Binder variants against a bacterial DUF2190 family protein

Target sequence: MPIHLLDKTYKIVSPNGVGAGRVVVQGPLPGECTLPAAENAPGLLGITMHSQLSEGRAVTVRKAGIAEVVAAGAIPAGAPVIAAGSSGKVKQATASPGTKLNCLGFAETTAVTDGDIIEVFISIHEHTA

Starting minibinder sequence: NPPAIPADQRTPAERRRRARLLRTLQQMRDEAAKGPPDDPDNPFSDPDTRVFRAKLQEQLRQL

In silico complex, binder last:
Amino acid sequence: MPIHLLDKTYKIVSPNGVGAGRVVVQGPLPGECTLPAAENAPGLLGITMHSQLSEGRAVTVRKAGIAEVVAAGAIPAGAPVIAAGSSGKVKQATASPGTKLNCLGFAETTAVTDGDIIEVFISIHEHTA
Amino acid sequence: NPPAIPADQRTPAERRRRARLLRTLQQMRDEAAKGPPDDPDNPFSDPDTRVFRAKLQEQLRQL
Repeated sequence: MPIHLLDKTYKIVSPNGVGAGRVVVQGPLPGECTLPAAENAPGLLGITMHSQLSEGRAVTVRKAGIAEVVAAGAIPAGAPVIAAGSSGKVKQATASPGTKLNCLGFAETTAVTDGDIIEVFISIHEHTA
Repeated sequence: NPPAIPADQRTPAERRRRARLLRTLQQMRDEAAKGPPDDPDNPFSDPDTRVFRAKLQEQLRQL
């Protein structure tokens, strides 16, 4: 199967920029991105391919394909993932039944602890727990 | 450093993961090389990206 990657440059509007391997969401204007406001944030755009620590500057975001991302804790391979919070790390998509989860995609590898780097197959979708 | 998994013992999934990590690391090196070392306007050379890249390099060594 051919690998289909889509990378797009966004303007990072978070005050302290964004680290590498982090989830970003739609900013206030088209072409802008920012850190998630909370766990399970909507408006997911993808995963940063590098850091951009200066607000208002460009960051490359992978929107399709498989990308490396920092985990906020344990994640089984195969599990759907969501934004863990304003850190831009990912966590396993779990919640009380009926909760709508804004999933970034599925873990391709296992995270054991906070700070582990895993691979995620990017497949932005909603999942109801 | 202990040896990684021998090439003839890798599963297809492990080979694909190695290929993805190699591609990511090559992309990061190519982007970093486009400007002077430690260029503050080249985000692929900044310290946070370098730490992230170093962690990826270590993962590749283990595969």

All structures and effects on binding described here are computed, not measured.

1. If the starting binder, our first reference, acquires D8G and R53Y, which way does binding move? Prediction: Upward, most likely. The start cannot be placed reliably on the target, so there are no earlier contacts to compare. Neither G8, in a binder loop, nor Y53, in helix 2, keeps a contact with the target. The contacts leave the gain unexplained, and neither mutation can be credited alone. This variant becomes the reference.

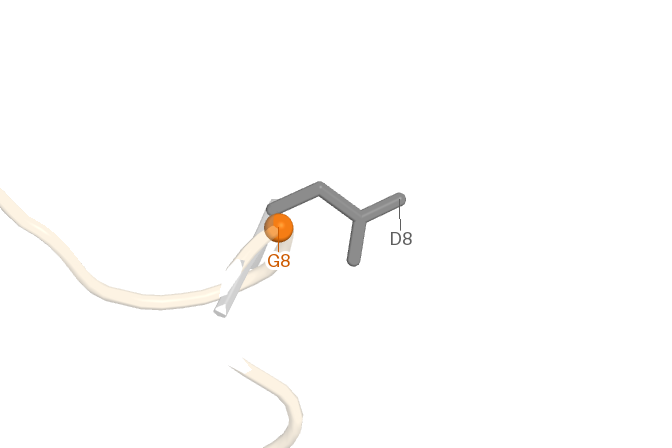
D8G, with the old binder laid onto the new pose and no target residue near enough to draw; close-ups show old side chains in gray, new ones in orange and target residues in blue. The close-ups each come from a single predicted structure, whose polar contacts are dashed; the discussion ignores those that don't recur across predictions.

2. Does E14Q reduce the binder's affinity for the target? Prediction: No, it raises it greatly. Position 14, in helix 1, has no lasting contact with the target before or after. Elsewhere, binder M28 now rests against target A20 and H50, binder E31 gains a hydrogen bond to target Q52, and binder F52 leaves target E68. Removing a negative charge may act indirectly, by changing how the helix settles. E14Q joins the reference.

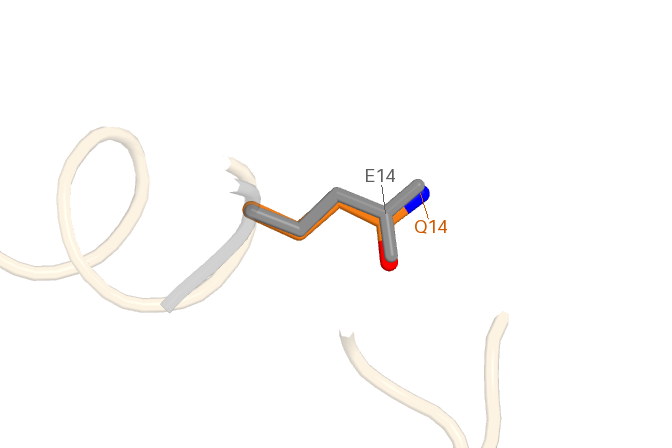
E14Q, with no target residue near enough to draw.

3. Should we worry that D41Y might harm binding? Prediction: No, it seems to leave binding alone. In the binder's loop, D41 only grazes target L53 and S54, whereas the larger tyrosine lies against both. Extra contact at this spot apparently adds little, and the reference stays as it is.

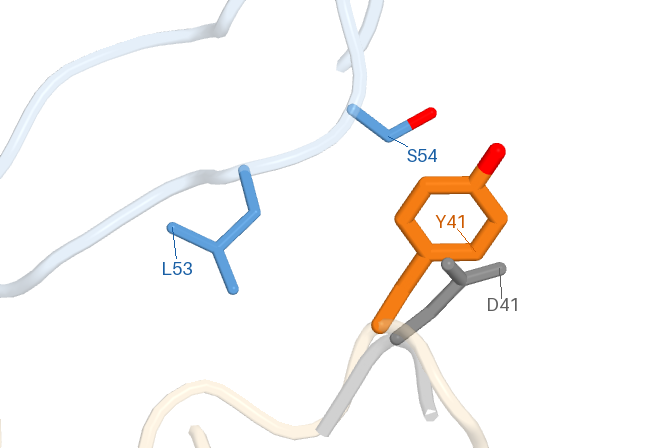
D41Y with target L53 and S54.

4. Suppose R16A is introduced into the binder. What happens to its binding? Prediction: Probably little change at all. Neither arginine nor alanine at this helix 1 position engages the target consistently, which suggests that the long, positive side chain is dispensable. The mutation is not carried forward.

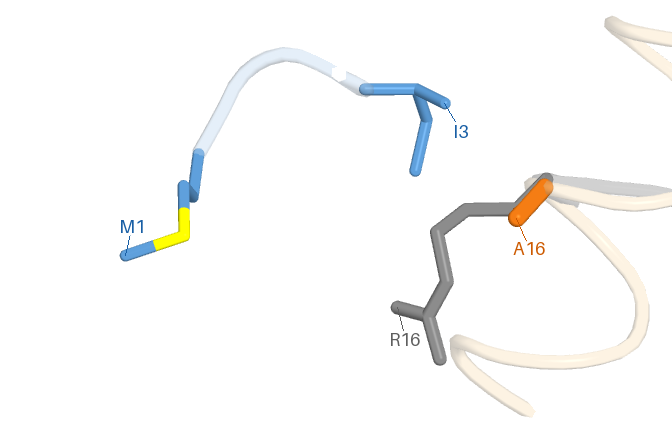
R16A with target M1 and I3.

5. Does the variant with R17N and R20K improve on the reference? Prediction: No, it is a large regression. In the reference, both helix 1 arginines form salt bridges with target E119; binder R17 also presses against that glutamate, and binder R20 against target I66. The variant has no dependable placement on the target. Asparagine is short and neutral, and lysine lacks arginine's broad hydrogen-bonding head, so poorer pairing with the glutamate is a plausible cause. Either mutation could be responsible, and neither is kept.

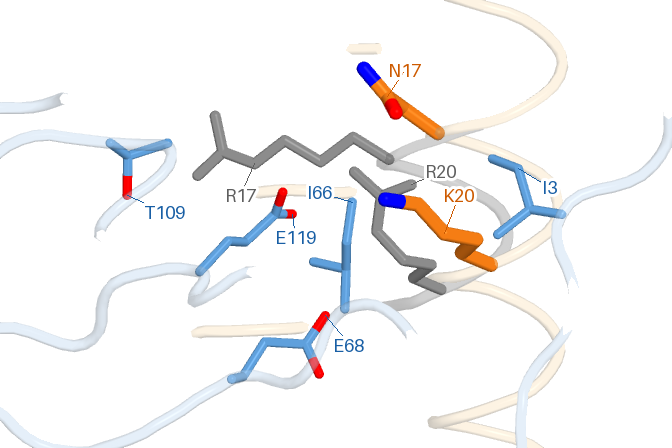
R17N and R20K with target I3, I66, E68, T109 and E119.

6. What is the verdict on F52I? Prediction: Unfavourable, with much weaker binding. Binder F52, in helix 2, covers a nonpolar patch formed by target A20, G21, V70 and I117. With isoleucine, the binding arrangement becomes uncertain. Both side chains are hydrophobic, so the patch probably needs the size or flat shape of the ring. The reference keeps F52.

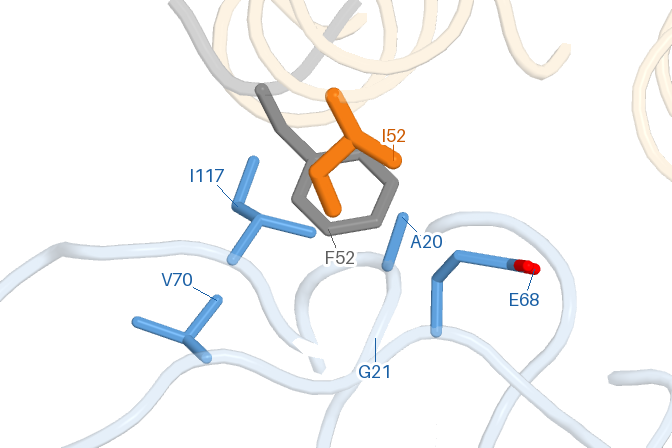
F52I with target A20, G21, E68, V70 and I117.

7. If the reference acquires E31N and T49D, in which direction does binding go? Prediction: Sharply downward, most likely. Binder E31, in helix 1, lies against target H50 and hydrogen-bonds to target Q52. Asparagine keeps that packing but bonds instead to target H50 and the backbone of target S51. In helix 2, both binder T49 and D49 hydrogen-bond to target S51. With hydrogen bonds still in place, the cost may come from removing a negative charge at one site or adding it at the other. Both mutations are dropped.

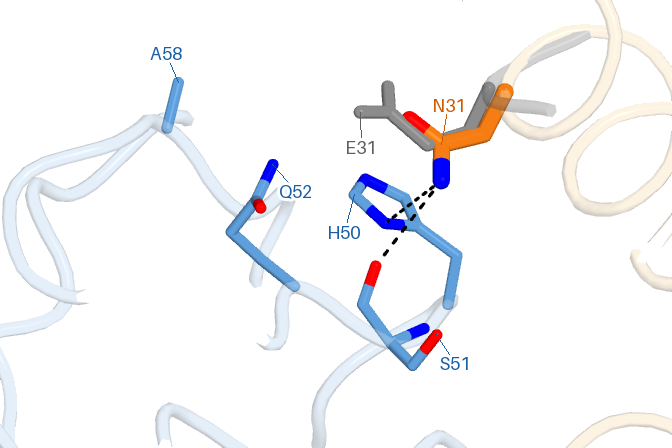
E31N with target H50, S51, Q52 and A58.

8. Do R20P and N42T together lower the binder's affinity? Prediction: Yes, they lower it greatly. Binder P20 still meets target I66, reaches target I3 and L5, and makes a backbone hydrogen bond to target R62, but the arginine's salt bridge to target E119 is gone. In the binder's loop, N42 brushes target L53, while T42 holds no contact.

Elsewhere, binder Q27 gains a hydrogen bond to target D7 and binder F52 meets target E68, while binder R17, T24 and M28 lose their packing against target E119, M49 and A20, respectively. The missing salt bridge and proline's tendency to distort helices are likely causes, though N42T may contribute. Neither mutation is kept.

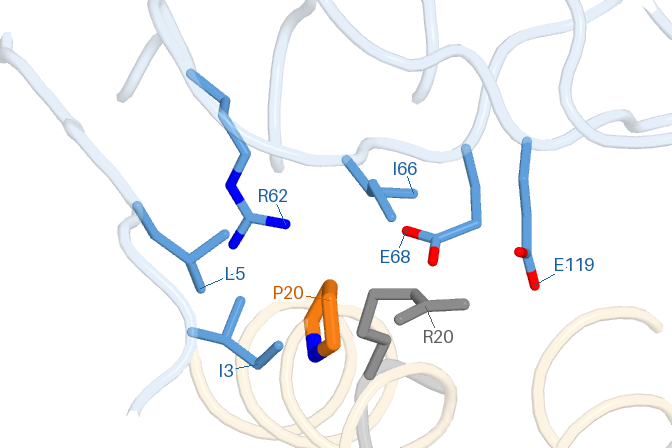
R20P with target I3, L5, R62, I66, E68 and E119.

9. Is there reason to fear that Q27I harms binding? Prediction: No, it should enhance it greatly. Both glutamine and isoleucine at this helix 1 position sit against target M49. A hydrophobic side chain probably suits the methionine better than a polar amide, which is costly to shield from water. The gain comes even though binder M28 loses touch with target A20 and binder E31 loses its hydrogen bond to target Q52, so neither contact from round 2 appears essential. Q27I joins the reference.

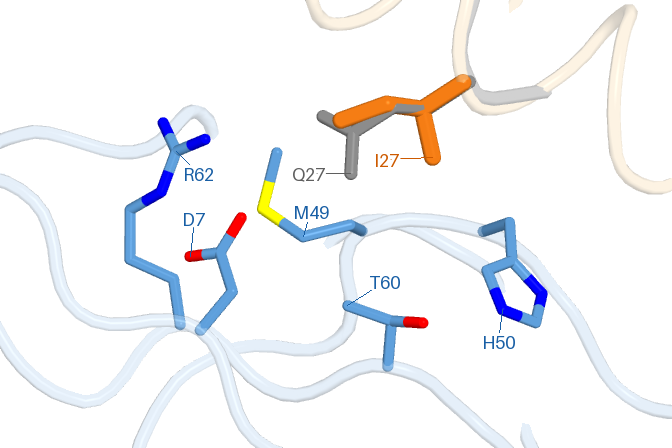
Q27I with target D7, M49, H50, T60 and R62.

10. Suppose the binder takes on R23K. How does binding respond? Prediction: It probably changes very little. Binder R23, in helix 1, leans on target L5 and lies near the similarly positive target R62. Lysine keeps the leucine contact without that close approach of charges, but any relief from repulsion seems too small to matter. The reference retains R23.

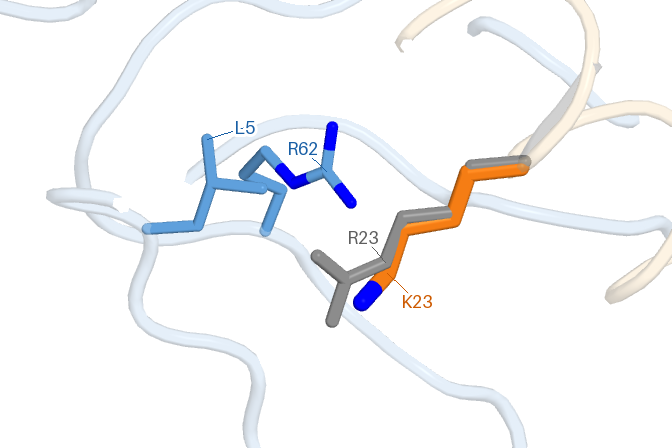
R23K with target L5 and R62.

11. Is the variant with I27M and D46L an improvement in binding? Prediction: No, it is a major step back. In the reference, binder I27 contacts target M49, and binder D46, in the loop, contacts target L53. The variant cannot be positioned with any certainty, so its contacts are unknown. Methionine may fit less snugly than isoleucine, or the loop may depend on aspartate for its shape; this round cannot separate the two. The reference is unchanged.

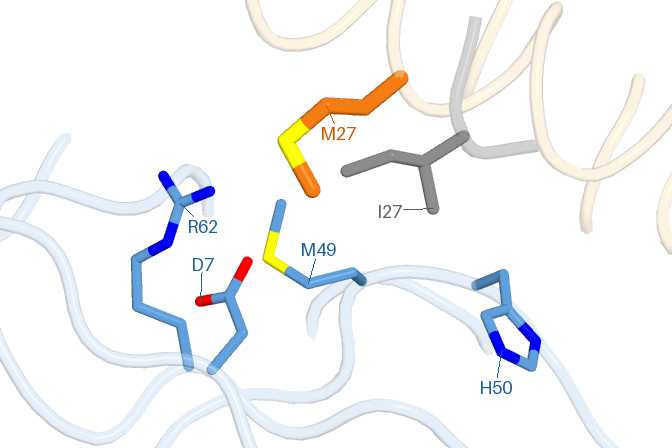
I27M with target D7, M49, H50 and R62.

12. What is the verdict on T24M? Prediction: Neutral, with binding about the same. Binder T24, in helix 1, nestles against target M49 and E68 and hydrogen-bonds to the glutamate. Methionine keeps the packing but gives up the bond. Meanwhile, binder M28 regains target A20 and binder R23 loses target L5. The hydrogen bond seems dispensable, or else the new packing makes up for it. T24 stays in the reference.

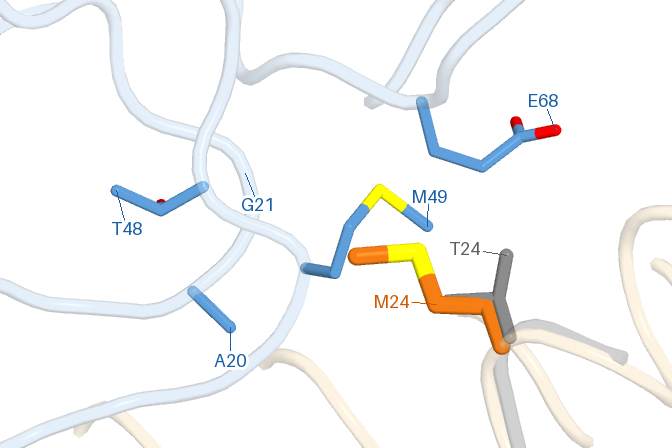
T24M with target A20, G21, T48, M49 and E68.

13. If the reference acquires T24I, which way does binding move? Prediction: Far downward, most likely. Like methionine, isoleucine touches target M49 and E68 without the hydrogen bond, and binder R23 again loses target L5, so those changes alone cannot explain the drop. This time, however, binder R17 also loses its salt bridge to target E119. Isoleucine is bulkier than threonine and less flexible than methionine, and it may nudge the helix enough to break that pairing. The mutation is set aside.

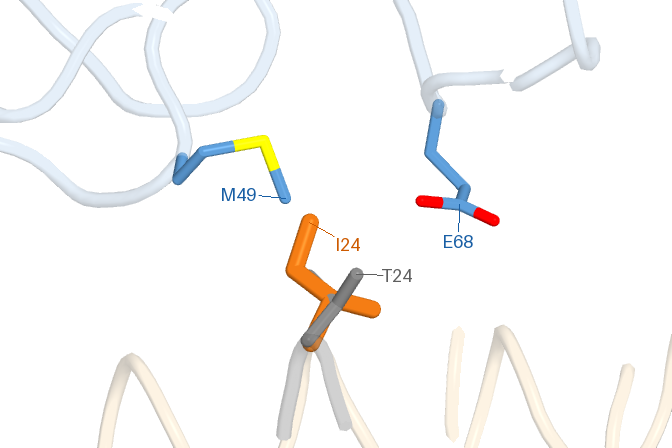
T24I with target M49 and E68.

14. Do R20K and F52M reduce affinity for the target? Prediction: Yes, by a wide margin. In the reference, R20 pairs with target E119 and touches target I66, while binder F52 covers target A20, G21, V70 and I117. No trustworthy arrangement emerges for the variant. The mutations preserve positive charge and hydrophobicity, respectively, so side-chain shape probably matters at one or both sites, in line with rounds 5 and 6. Neither is carried forward.

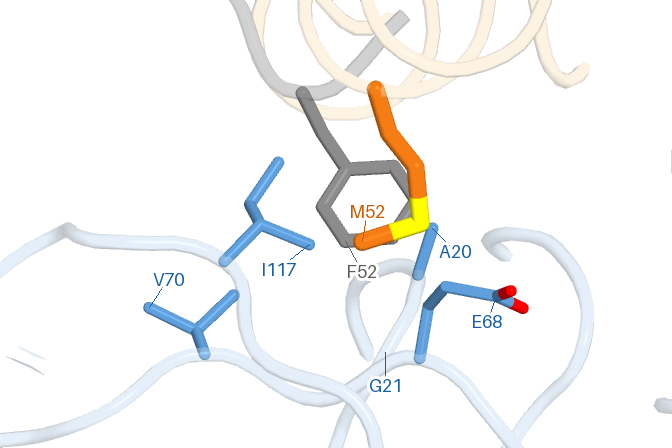
F52M with target A20, G21, E68, V70 and I117.

15. Should we be concerned that E31Q might harm binding? Prediction: Yes, binding is expected to worsen. Glutamate and glutamine at binder position 31 both lie against target H50, so the contacts do not explain the loss. Since the two are close in size, the negative charge may be what helps here. The reference keeps E31.

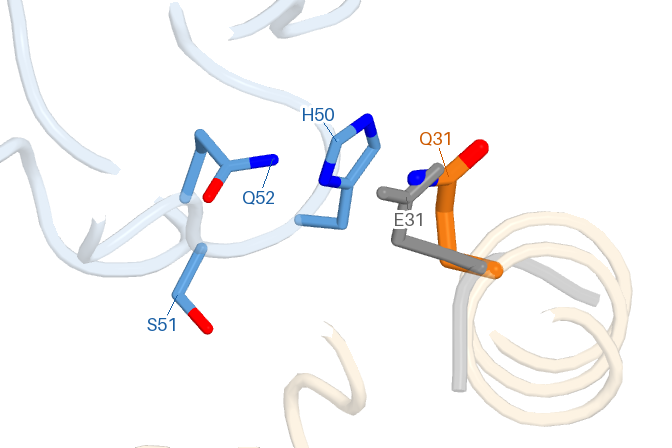
E31Q with target H50, S51 and Q52.

16. Suppose R17K and E31H are introduced together. What happens to binding? Prediction: It probably weakens a great deal. Binder K17 still touches target E119 but lacks the arginine's salt bridge. Binder H31 keeps the packing against target H50 and adds a hydrogen bond to it. Elsewhere, binder R23 gains a salt bridge to target D7, the backbone of binder P43 bonds to target S51, and binder F52 meets target E68. These additions apparently cannot offset the lost salt bridge, the lost negative charge at position 31, or both. The reference stands.

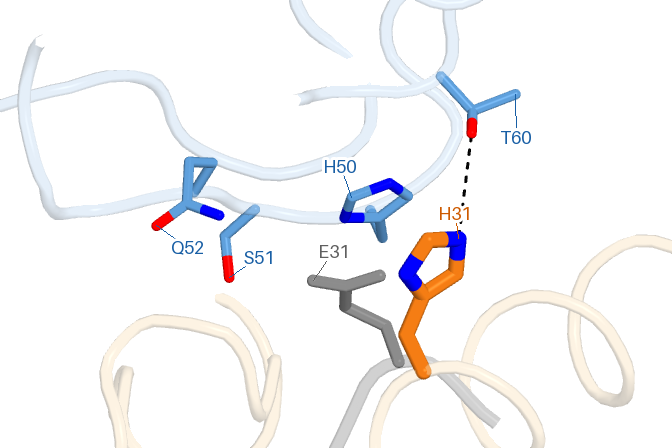
E31H with target H50, S51, Q52 and T60.

The best design in the series carries D8G, E14Q, Q27I and R53Y. It is predicted to bind far better than the start, and its interface is modelled with confidence.

Its sequence: NPPAIPAGQRTPAQRRRRARLLRTLQIMRDEAAKGPPDDPDNPFSDPDTRVFYAKLQEQLRQL

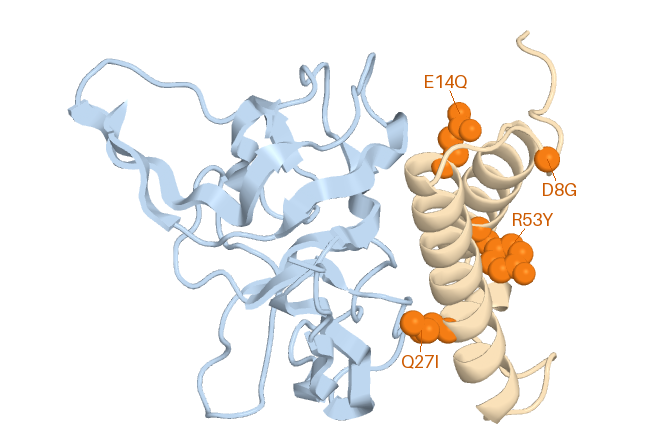
The whole final complex, with the target in pale blue, the binder in pale orange and the side chains that differ from the start as orange spheres.

On helix 1 of the binder, the predictions favour arginines at positions 17 and 20, both paired with target E119. Every variant replacing either fares much worse, although each carries a second mutation. Against target M49, they favour isoleucine over glutamine at position 27, and threonine or methionine at position 24, which also meets target E68. Beside target H50, they favour glutamate at position 31.

On helix 2, they favour phenylalanine at position 52, over the patch of target A20, G21, V70 and I117. Around it, binder K55 and L56 rest against target I117, and binder K55 and Q59 hydrogen-bond to the target backbone at G115 and I117, respectively, though no round tests these residues. Binder T49 hydrogen-bonds to target S51. Away from the contacts, the predictions favour binder Q14 and the G8 and Y53 pair, while positions 16, 23 and 41 tolerate the mutations tried.

The mutations to avoid, on these predictions, are F52I, T24I and E31Q. Proline at position 20, T49D, I27M and D46L also call for caution, though each is seen only in combination. Added contacts do not by themselves raise predicted binding; keeping the arginine salt bridges and closely fitting hydrophobic side chains appears to matter more.